Scientist: An arginine on a helix of our target, an SCP-2 sterol transfer family protein from Larsenimonas, meets a pair of glutamates in an antibody Fv.

The target is: MKLRFVLWMLGQLLKRAWRRQPEFRDAVAEKGPLHFGIGLEDLSVARHYHLHADGVEAGEGLPISTQLELRFRDADAAVAFLKRPSPRHFREALMSHRLRVVGDVARLDTLQALLRYLRR

The starting Fv is: VH: QVQLKQSGAELMKPGASVKISCKATGYIKTPNSFEWVKQRPGHGLEWIGEIYALWGETNYNEKFKGKATLTADTSSNTAYMQLSSLTSEDSAVYYCARWVLLQKGGVLSFGMVFWGQGTSVTVSS VL: DIQLTQSPASLSASVGETVTITCRASGNILGNLAWYQQKQGKSPQLLVYNANLLEDGVPSRFSGSGSGTQYSLKINSLQPEDFGNYYCQHHSKYPLTFGGGTKLELK

This is the structural model for those sequences.
């Protein structure tokens, strides 16, 4: 399944952005910490990511400490969003019911601002 | 206490261009877009387009491509709409509005909760 | 593009009556429908979002319902302050569109 690889790659891209982009580190220090997860509604495929002042960690599943979860109806919807994450694509996924948000929705502005750094 | 304050009324000649501003104060959750809506007398509401200021992403109603140009200045939290090649059909009240992420009983949705006061543009003949 | 057809275009009613305004979409909008009230010379105000959820501060005599392509706004026990224009609006896909409006007049 392609989704497991894409979620693993997201963790690698976040770690690379942390190592290589001072502006990303500054943004995380200013707006973080952020602990978020992405997966399918049934949680058969899910990963979590913890962005904080000292770095980036990632792992499988959605622990209870996760502040914000993006749950996709199917793998194709998840992959489509993760290839081109933007506020427009986020809103389209919500409006079509392919995406559901669980947890602290106030953290969505932080997530979208930080994902911007991955389009480099 | 989100507020949207639009620039004042404009009286314009045909063929000219006009730029309308919409200054936002107060905090709004993501997504952070400015929406633009046209209302002519005796007509309903028409969505012109939107801009996501931090991302620089715009999205236009096809009907208004070439007519409207949306820009934003993130440092002043101000959105702009420029209307070009004005005709009498462009005489209208123009609103800016903001989508708000709304949550009630675990349901997450969107609504245009905050509206500017409107800017009247009159194109003389 | 999804087109919204509101009916009726205008409606006269007395205080205390119950009125219903309908909004039909040309395609499934998955409950992504809002209702706005606009009084003369004022900006639109959100009443209902997600088809059936009331915005904060909106009186409980307003209610929205519907799914798929058929939606309605109901106003129970009409009050004098309820007259004005009502618009439905979808955000299911781009472009966002509004219904043609319903003018509600006090009889």
């Amino acid at each position: 399944m392609k989704l497991r690889f894409v979620l693993w790659m997201l963790g690698q891209l976040l770690k690379r952005a942390w190592r290589r982009q001072p502006e990303f580190r500054d943004a995380v220090a200013e707006k973080g910490p952020l602990h978020f997860g992405i997966g399918l509604e049934d949680l058969s495929v899910a990963r979590h990511y913890h962005l904080h002042a000292d770095g980036v960690e990632a792992g499988e599943g959605l622990p209870i400490s996760t502040q914000l979860e993006l749950r996709f109806r199917d793998a194709d919807a998840a992959v489509a969003f993760l290839k081109r994450p933007s506020p427009r694509h986020f809103r389209e996924a919500l409006m079509s019911h392919r995406l559901r948000v669980v947890g602290d929705v106030a953290r969505l502005d932080t997530l979208q601002a930080l994902l911007r750094y991955l389009r480099r | 206490q989100v507020q949207l304050k639009q620039s004042g009324a404009e009286l314009m000649k045909p063929g000219a261009s006009v730029k309308i501003s919409c200054k936002a104060t107060g905090y709004i959750k993501t997504p952070n877009s400015f929406e633009w809506v046209k209302q002519r007398p005796g007509h309903g509401l028409e969505w012109i387009g939107e801009i996501y200021a931090l991302w620089g992403e715009t999205n236009y109603n096809e009907k208004f491509k070439g007519k409207a140009t949306l820009t934003a200045d993130t440092s002043s939290n101000t959105a702009y709409m420029q209307l070009s090649s004005l005709t009498s059909e462009d005489s209208a009240v123009y609103y800016c509005a903001r989508w708000v992420l709304l949550q009630k009983g675990g349901v997450l949705s969107f609504g245009m909760v905050f509206w500017g006061q409107g800017t009247s543009v009159t194109v003389s003949s | 593009d999804i087109q919204l057809t509101q009916s009726p275009a205008s409606l006269s009613a007395s205080v205390g009556e119950t009125v219903t305004i309908t909004c039909r979409a040309s395609g499934n909008i998955l409950g992504n429908l809002a209702w706005y009230q606009q009084k003369q010379g004022k900006s639109p105000q959100l009443l209902v979002y997600n088809a059936n959820l009331l915005e904060d501060g909106v009186p409980s005599r307003f209610s929205g319902s519907g799914s798929g392509t058929q939606y309605s706004l109901k106003i129970n026990s009409l009050q004098p302050e309820d007259f004005g224009n009502y618009y439905c609006q979808h955000h299911s896909k781009y472009p966002l569109t509004f219904g043609g409006g319903t003018k509600l007049e006090l009889k």

What surrounds that arginine?

Colleague: Numbering sequentially along each chain, it is target Arg91, salt-bridged to heavy-chain Glu35 and Glu50. Heavy-chain CDR-H2 covers target Pro87 and Arg88, CDR-H3 reaches target Leu94 and Val101, and the light chain meets target Met95. Every structure and outcome here is computed, with nothing measured.

Scientist: What does the first step, light-chain p.Asn32Arg with p.His91Asp, do?

Colleague: In CDR-L1, Asn32 hydrogen-bonds to the backbone of target Met95, while His91 in CDR-L3 rests against that methionine. The variant ranks about level, so the parent sequence stays. Both replacements only graze the target, and the aspartate gains no salt bridge with target Arg91.

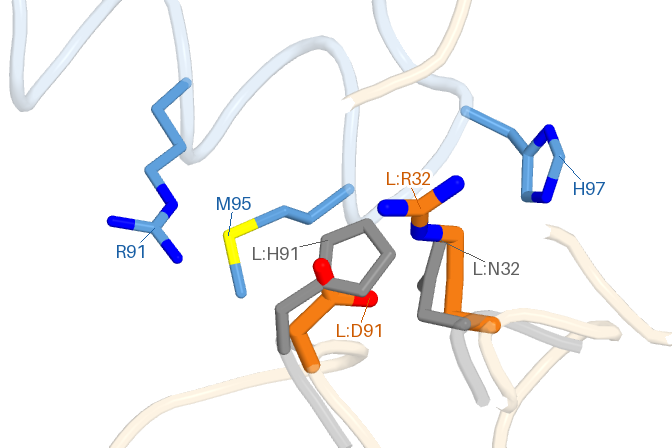
Light-chain p.Asn32Arg and p.His91Asp, with old side chains gray, new ones orange, and target Arg91, Met95 and His97 blue. In every panel, a dashed line is a polar contact in that particular model; the discussion ignores those that don't recur across predictions.

Scientist: And heavy-chain p.Thr30Ile with p.Leu108Gln?

Colleague: Thr30 in CDR-H1 hydrogen-bonds to the target's Asp109 backbone and touches its Gln112. Leu108 in CDR-H3 lies against target Leu94, Val101 and Val105. This ranks higher and becomes the parent sequence. The isoleucine has no stable partner, but the glutamine hydrogen-bonds to the backbone of target Val101. Satisfying a strand's polar backbone may help, though neither change is tested alone.

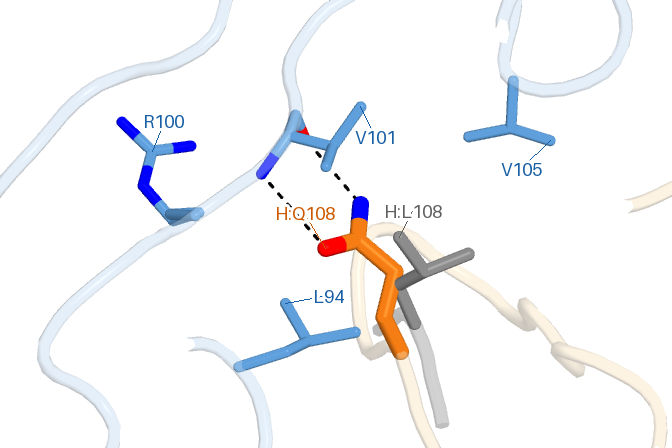
Heavy-chain p.Leu108Gln beside target Leu94, Arg100, Val101 and Val105.

Scientist: What about heavy-chain p.Glu35Tyr with light-chain p.His91Arg?

Colleague: The glutamate pairs with target Arg91, and the histidine touches target Met95. The result ranks far lower. Tyrosine still hydrogen-bonds to target Arg91, but the salt bridge goes and the new arginine puts positive charge nearby. Lost attraction and added repulsion probably combine.

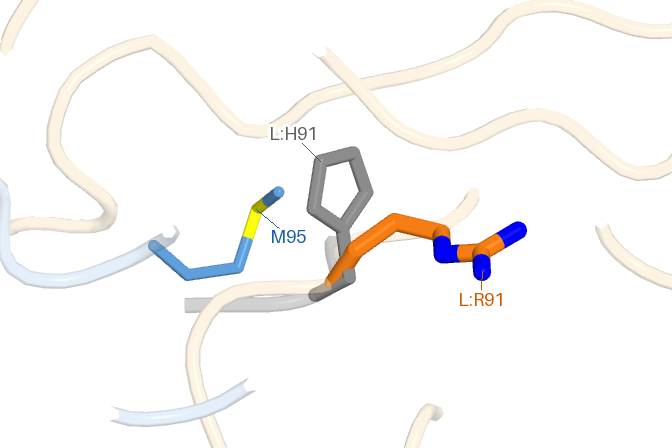
Light-chain p.His91Arg beside target Met95.

Scientist: How about heavy-chain p.Glu57Ile with light-chain p.Ser92Thr?

Colleague: Glu57 in CDR-H2 hydrogen-bonds to the target's Ser86 and Arg88 backbone, while Ser92 in CDR-L3 skims target Met95. The pair ranks lower. Threonine behaves much like the serine, while isoleucine merely brushes target Ser86. Its side chain cannot accept hydrogen bonds, which is the likelier cost.

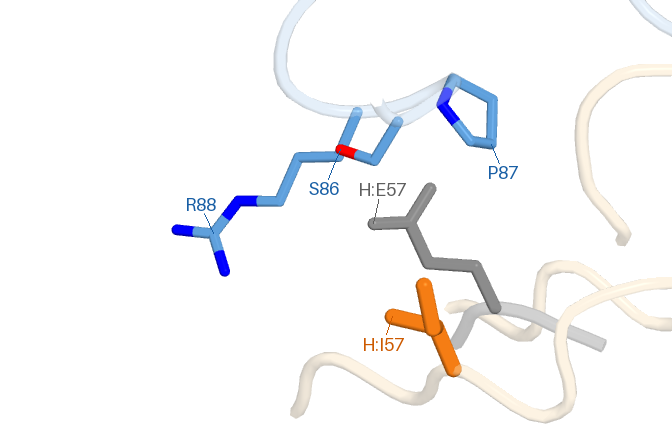
Heavy-chain p.Glu57Ile with target Ser86, Pro87 and Arg88.

Scientist: What comes of heavy-chain p.Leu101Asn and light-chain p.Tyr94Ser?

Colleague: Leu101 in CDR-H3 lightly touches target Leu94, Val105 and Leu108. Tyr94 in CDR-L3 lies against the target's Arg88 and Glu92 and hydrogen-bonds to its Arg91. This step ranks lower. Asparagine only grazes target Leu108, and serine keeps no lasting contact. It is probably too short to replace the ring, though the polar asparagine may also suit its greasy surroundings poorly.

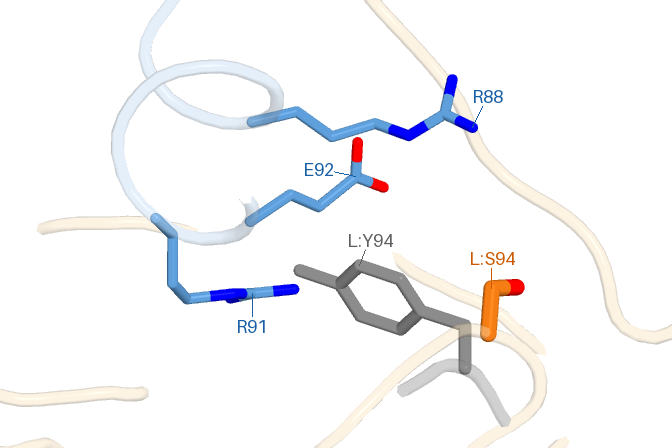
Light-chain p.Tyr94Ser with target Arg88, Arg91 and Glu92.

Scientist: And heavy-chain p.Pro31Leu with p.Leu54Asp?

Colleague: Pro31 in CDR-H1 contacts target Leu108, and Leu54 in CDR-H2 contacts target Ala113 and Arg116. The ranking hardly moves, so neither is kept. The new leucine reaches target Pro87 and Arg91, and the aspartate makes a backbone hydrogen bond with target Arg116. Losses elsewhere, including a hydrogen bond from heavy-chain Glu57, may offset these.

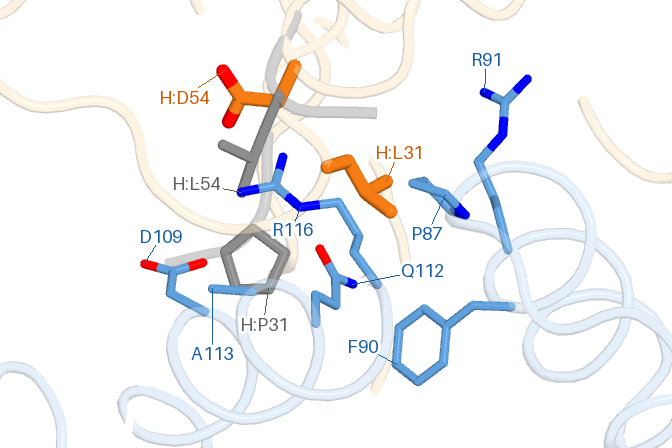
Heavy-chain p.Pro31Leu and p.Leu54Asp among target Pro87, Arg91, Ala113 and Arg116.

Scientist: What happens with heavy-chain p.Tyr52Arg and p.Leu101Asp?

Colleague: Tyr52 in CDR-H2 rests on target Pro87 and hydrogen-bonds to target Arg91, and the leucine borders the hydrophobic patch around target Leu94. This variant ranks far lower. No reliable pose emerges, so contacts cannot explain it. Positive charge near target Arg91 and a carboxylate beside nonpolar residues are both plausible liabilities.

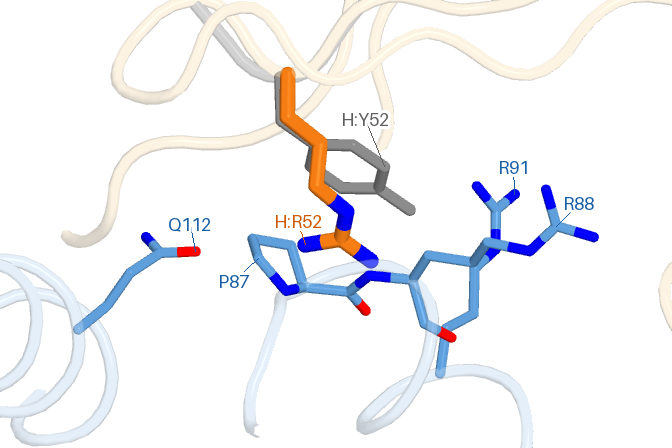
Heavy-chain p.Tyr52Arg overlaid on the parent sequence's pose, with target Pro87, Arg88, Arg91 and Gln112.

Scientist: How do heavy-chain p.Pro31Arg and p.Leu101Tyr fare?

Colleague: The proline sits against target Leu108, which the leucine also skims. Together the changes rank lower. Tyrosine settles against target Leu94 and Leu108, while arginine only brushes target Asp109. Perhaps a largely unpaired charge outweighs the added packing. Losing proline alone seems a weaker explanation, since the variant with leucine there holds level.

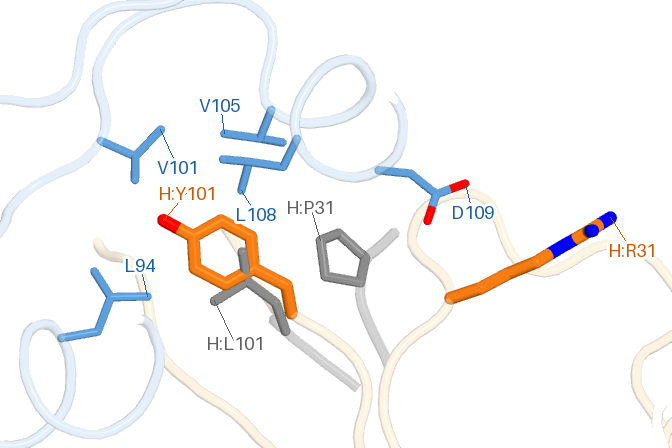
Heavy-chain p.Pro31Arg and p.Leu101Tyr near target Leu94, Leu108 and Asp109.

Scientist: And heavy-chain p.Ser109Val with light-chain p.Leu96Thr?

Colleague: Ser109 in CDR-H3 has no consistent target contact, and Leu96 in CDR-L3 just reaches target Arg91. The design ranks higher, and both carry forward. Valine stays off the target, and threonine grazes target Arg91 and Met95. However, heavy-chain Leu101 now packs against target Phe90 and Leu94, and heavy-chain Gln108 against target Arg100. Some contacts go, including heavy-chain Tyr52's hydrogen bond to target Arg91. The benefit may be indirect, through a resettled CDR-H3.

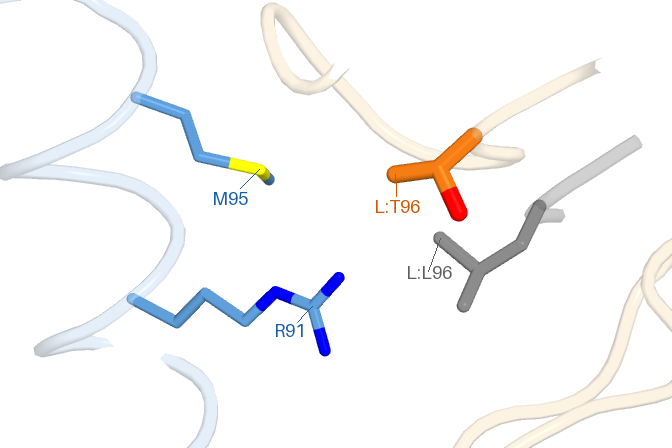
Light-chain p.Leu96Thr beside target Arg91 and Met95.

Scientist: What about heavy-chain p.Glu35Pro with light-chain p.Leu30Ala?

Colleague: The glutamate salt-bridges target Arg91, and Leu30 in CDR-L1 covers target Ser96 and His97. Against the new parent sequence, this ranks lower. Alanine makes a backbone hydrogen bond with target His97, but proline leaves the target untouched, and CDR-H3 packing shifts. Both variants lacking this glutamate fall, which suggests the salt bridge matters, though neither isolates it.

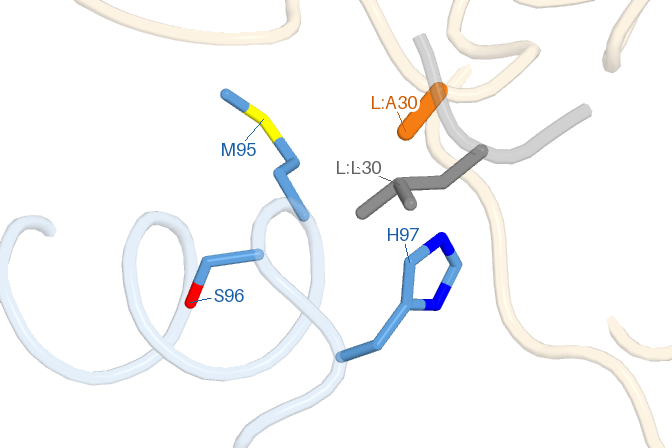
Light-chain p.Leu30Ala with target Met95, Ser96 and His97.

Scientist: Where do heavy-chain p.Ile30Val and light-chain p.Tyr94Trp land?

Colleague: The isoleucine now touches target Val105 and Ala106, and the tyrosine spans target Arg88, Arg91, Glu92 and Met95. The variant roughly ties and is not kept. Valine holds the same partners, while tryptophan trades packing against target Arg88 for a hydrogen bond to target Glu92. Either large aromatic seems to serve.

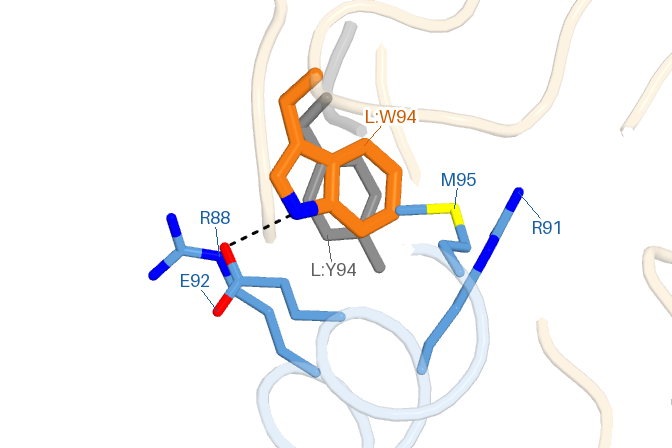
Light-chain p.Tyr94Trp with target Arg88, Arg91, Glu92 and Met95.

Scientist: And heavy-chain p.Trp99Gly with light-chain p.Ser92Thr?

Colleague: Trp99 in CDR-H3 leans on target Arg91, and the serine skims target Met95 and Ser96. The rank is essentially unchanged, so the parent sequence stands. Glycine loses the contact, and threonine brushes target Met95. The ring appears dispensable here, perhaps because rearranged contacts in CDR-H2 and CDR-H3 compensate.

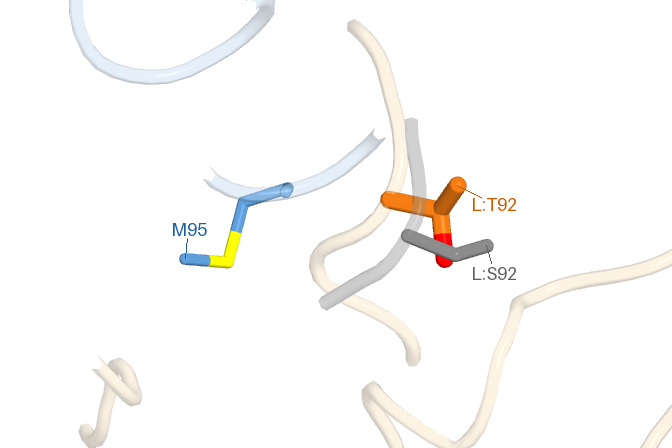
Light-chain p.Ser92Thr beside target Met95.

Scientist: What do heavy-chain p.Tyr52His and p.Gly56Asp do?

Colleague: In CDR-H2, Tyr52 now rests on target Pro87 and Arg88, while Gly56 has no regular target partner. This step ranks higher, and both changes are kept. Histidine retains target Pro87 and hydrogen-bonds to target Gln112, while aspartate makes no lasting contact. Hydrogen bonds also appear between heavy-chain Trp55 and target Arg119, and between light-chain Asn32 and target His97. The smaller ring may fit better, or the negative charge may suit this arginine-rich surface.

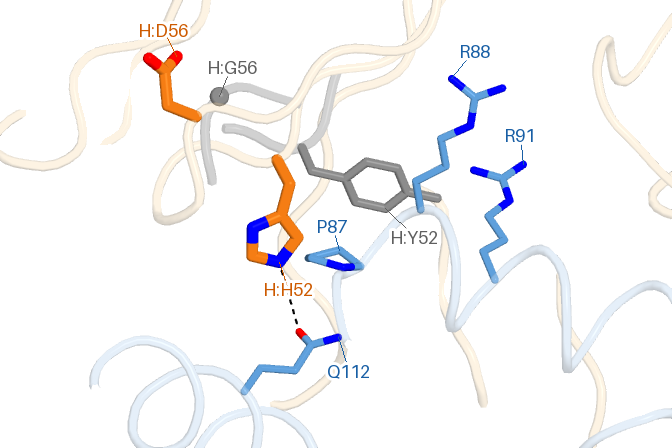
Heavy-chain p.Tyr52His and p.Gly56Asp with target Pro87, Arg88, Arg91 and Gln112.

Scientist: How about heavy-chain p.Phe110Met with light-chain p.Lys93Ile?

Colleague: Phe110 in CDR-H3 presses against target Leu94 and Met95, and Lys93 in CDR-L3 grazes that methionine. The pair ranks lower. Both replacements keep the same partners, so the contacts leave this unexplained. A rigid ring may fill the space better than flexible methionine.

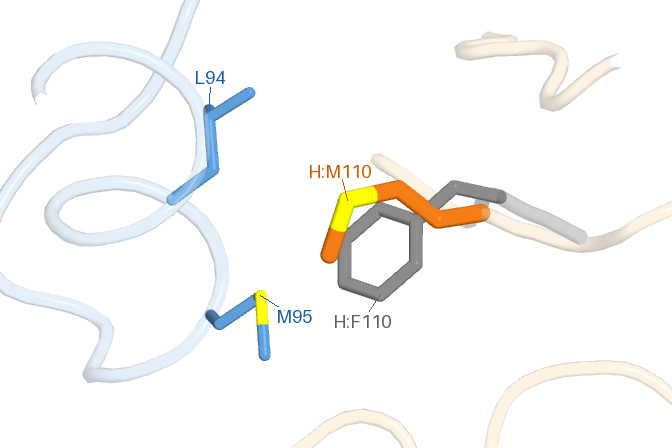
Heavy-chain p.Phe110Met against target Leu94 and Met95.

Scientist: Which design ranks highest overall?

Colleague: The one combining heavy-chain p.Thr30Ile, p.Tyr52His, p.Gly56Asp, p.Leu108Gln and p.Ser109Val with light-chain p.Leu96Thr. It ranks far higher than the start, with a confidently predicted interface.

Its sequence is: VH: QVQLKQSGAELMKPGASVKISCKATGYIKIPNSFEWVKQRPGHGLEWIGEIHALWDETNYNEKFKGKATLTADTSSNTAYMQLSSLTSEDSAVYYCARWVLLQKGGVQVFGMVFWGQGTSVTVSS VL: DIQLTQSPASLSASVGETVTITCRASGNILGNLAWYQQKQGKSPQLLVYNANLLEDGVPSRFSGSGSGTQYSLKINSLQPEDFGNYYCQHHSKYPTTFGGGTKLELK

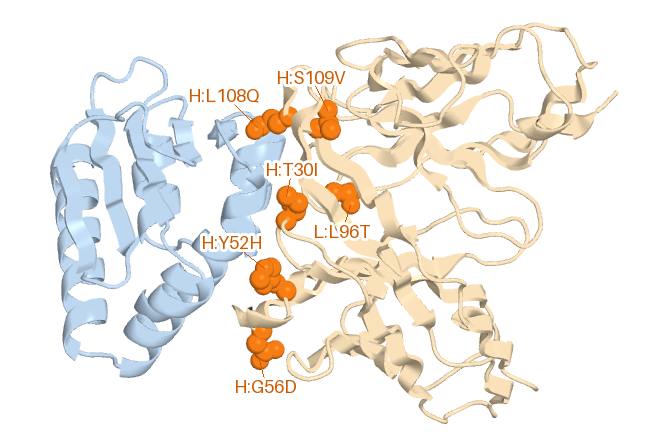
The whole final complex, with the target pale blue, the binder pale orange, and side chains that differ from the start as orange spheres.

Scientist: So what does this target want from a binder?

Colleague: The predictions favor acidic side chains at heavy-chain 35 and 50 for target Arg91, and a hydrogen-bond acceptor at heavy-chain 57 for target Ser86 and Arg88. They favor rings at heavy-chain 52 and 55 around target Pro87, and at heavy-chain 110 and light-chain 94 around target Met95. Leucine at heavy-chain 101 suits the hydrophobic patch, and glutamine at heavy-chain 108 suits the backbone of target Val101.

These preferences are inferred from paired changes, and heavy-chain Glu50 and Trp55 are never varied. Within those limits, the predictions favor avoiding positive charge near target Arg91, small polar or charged residues at heavy-chain 101, and a short side chain at light-chain 94.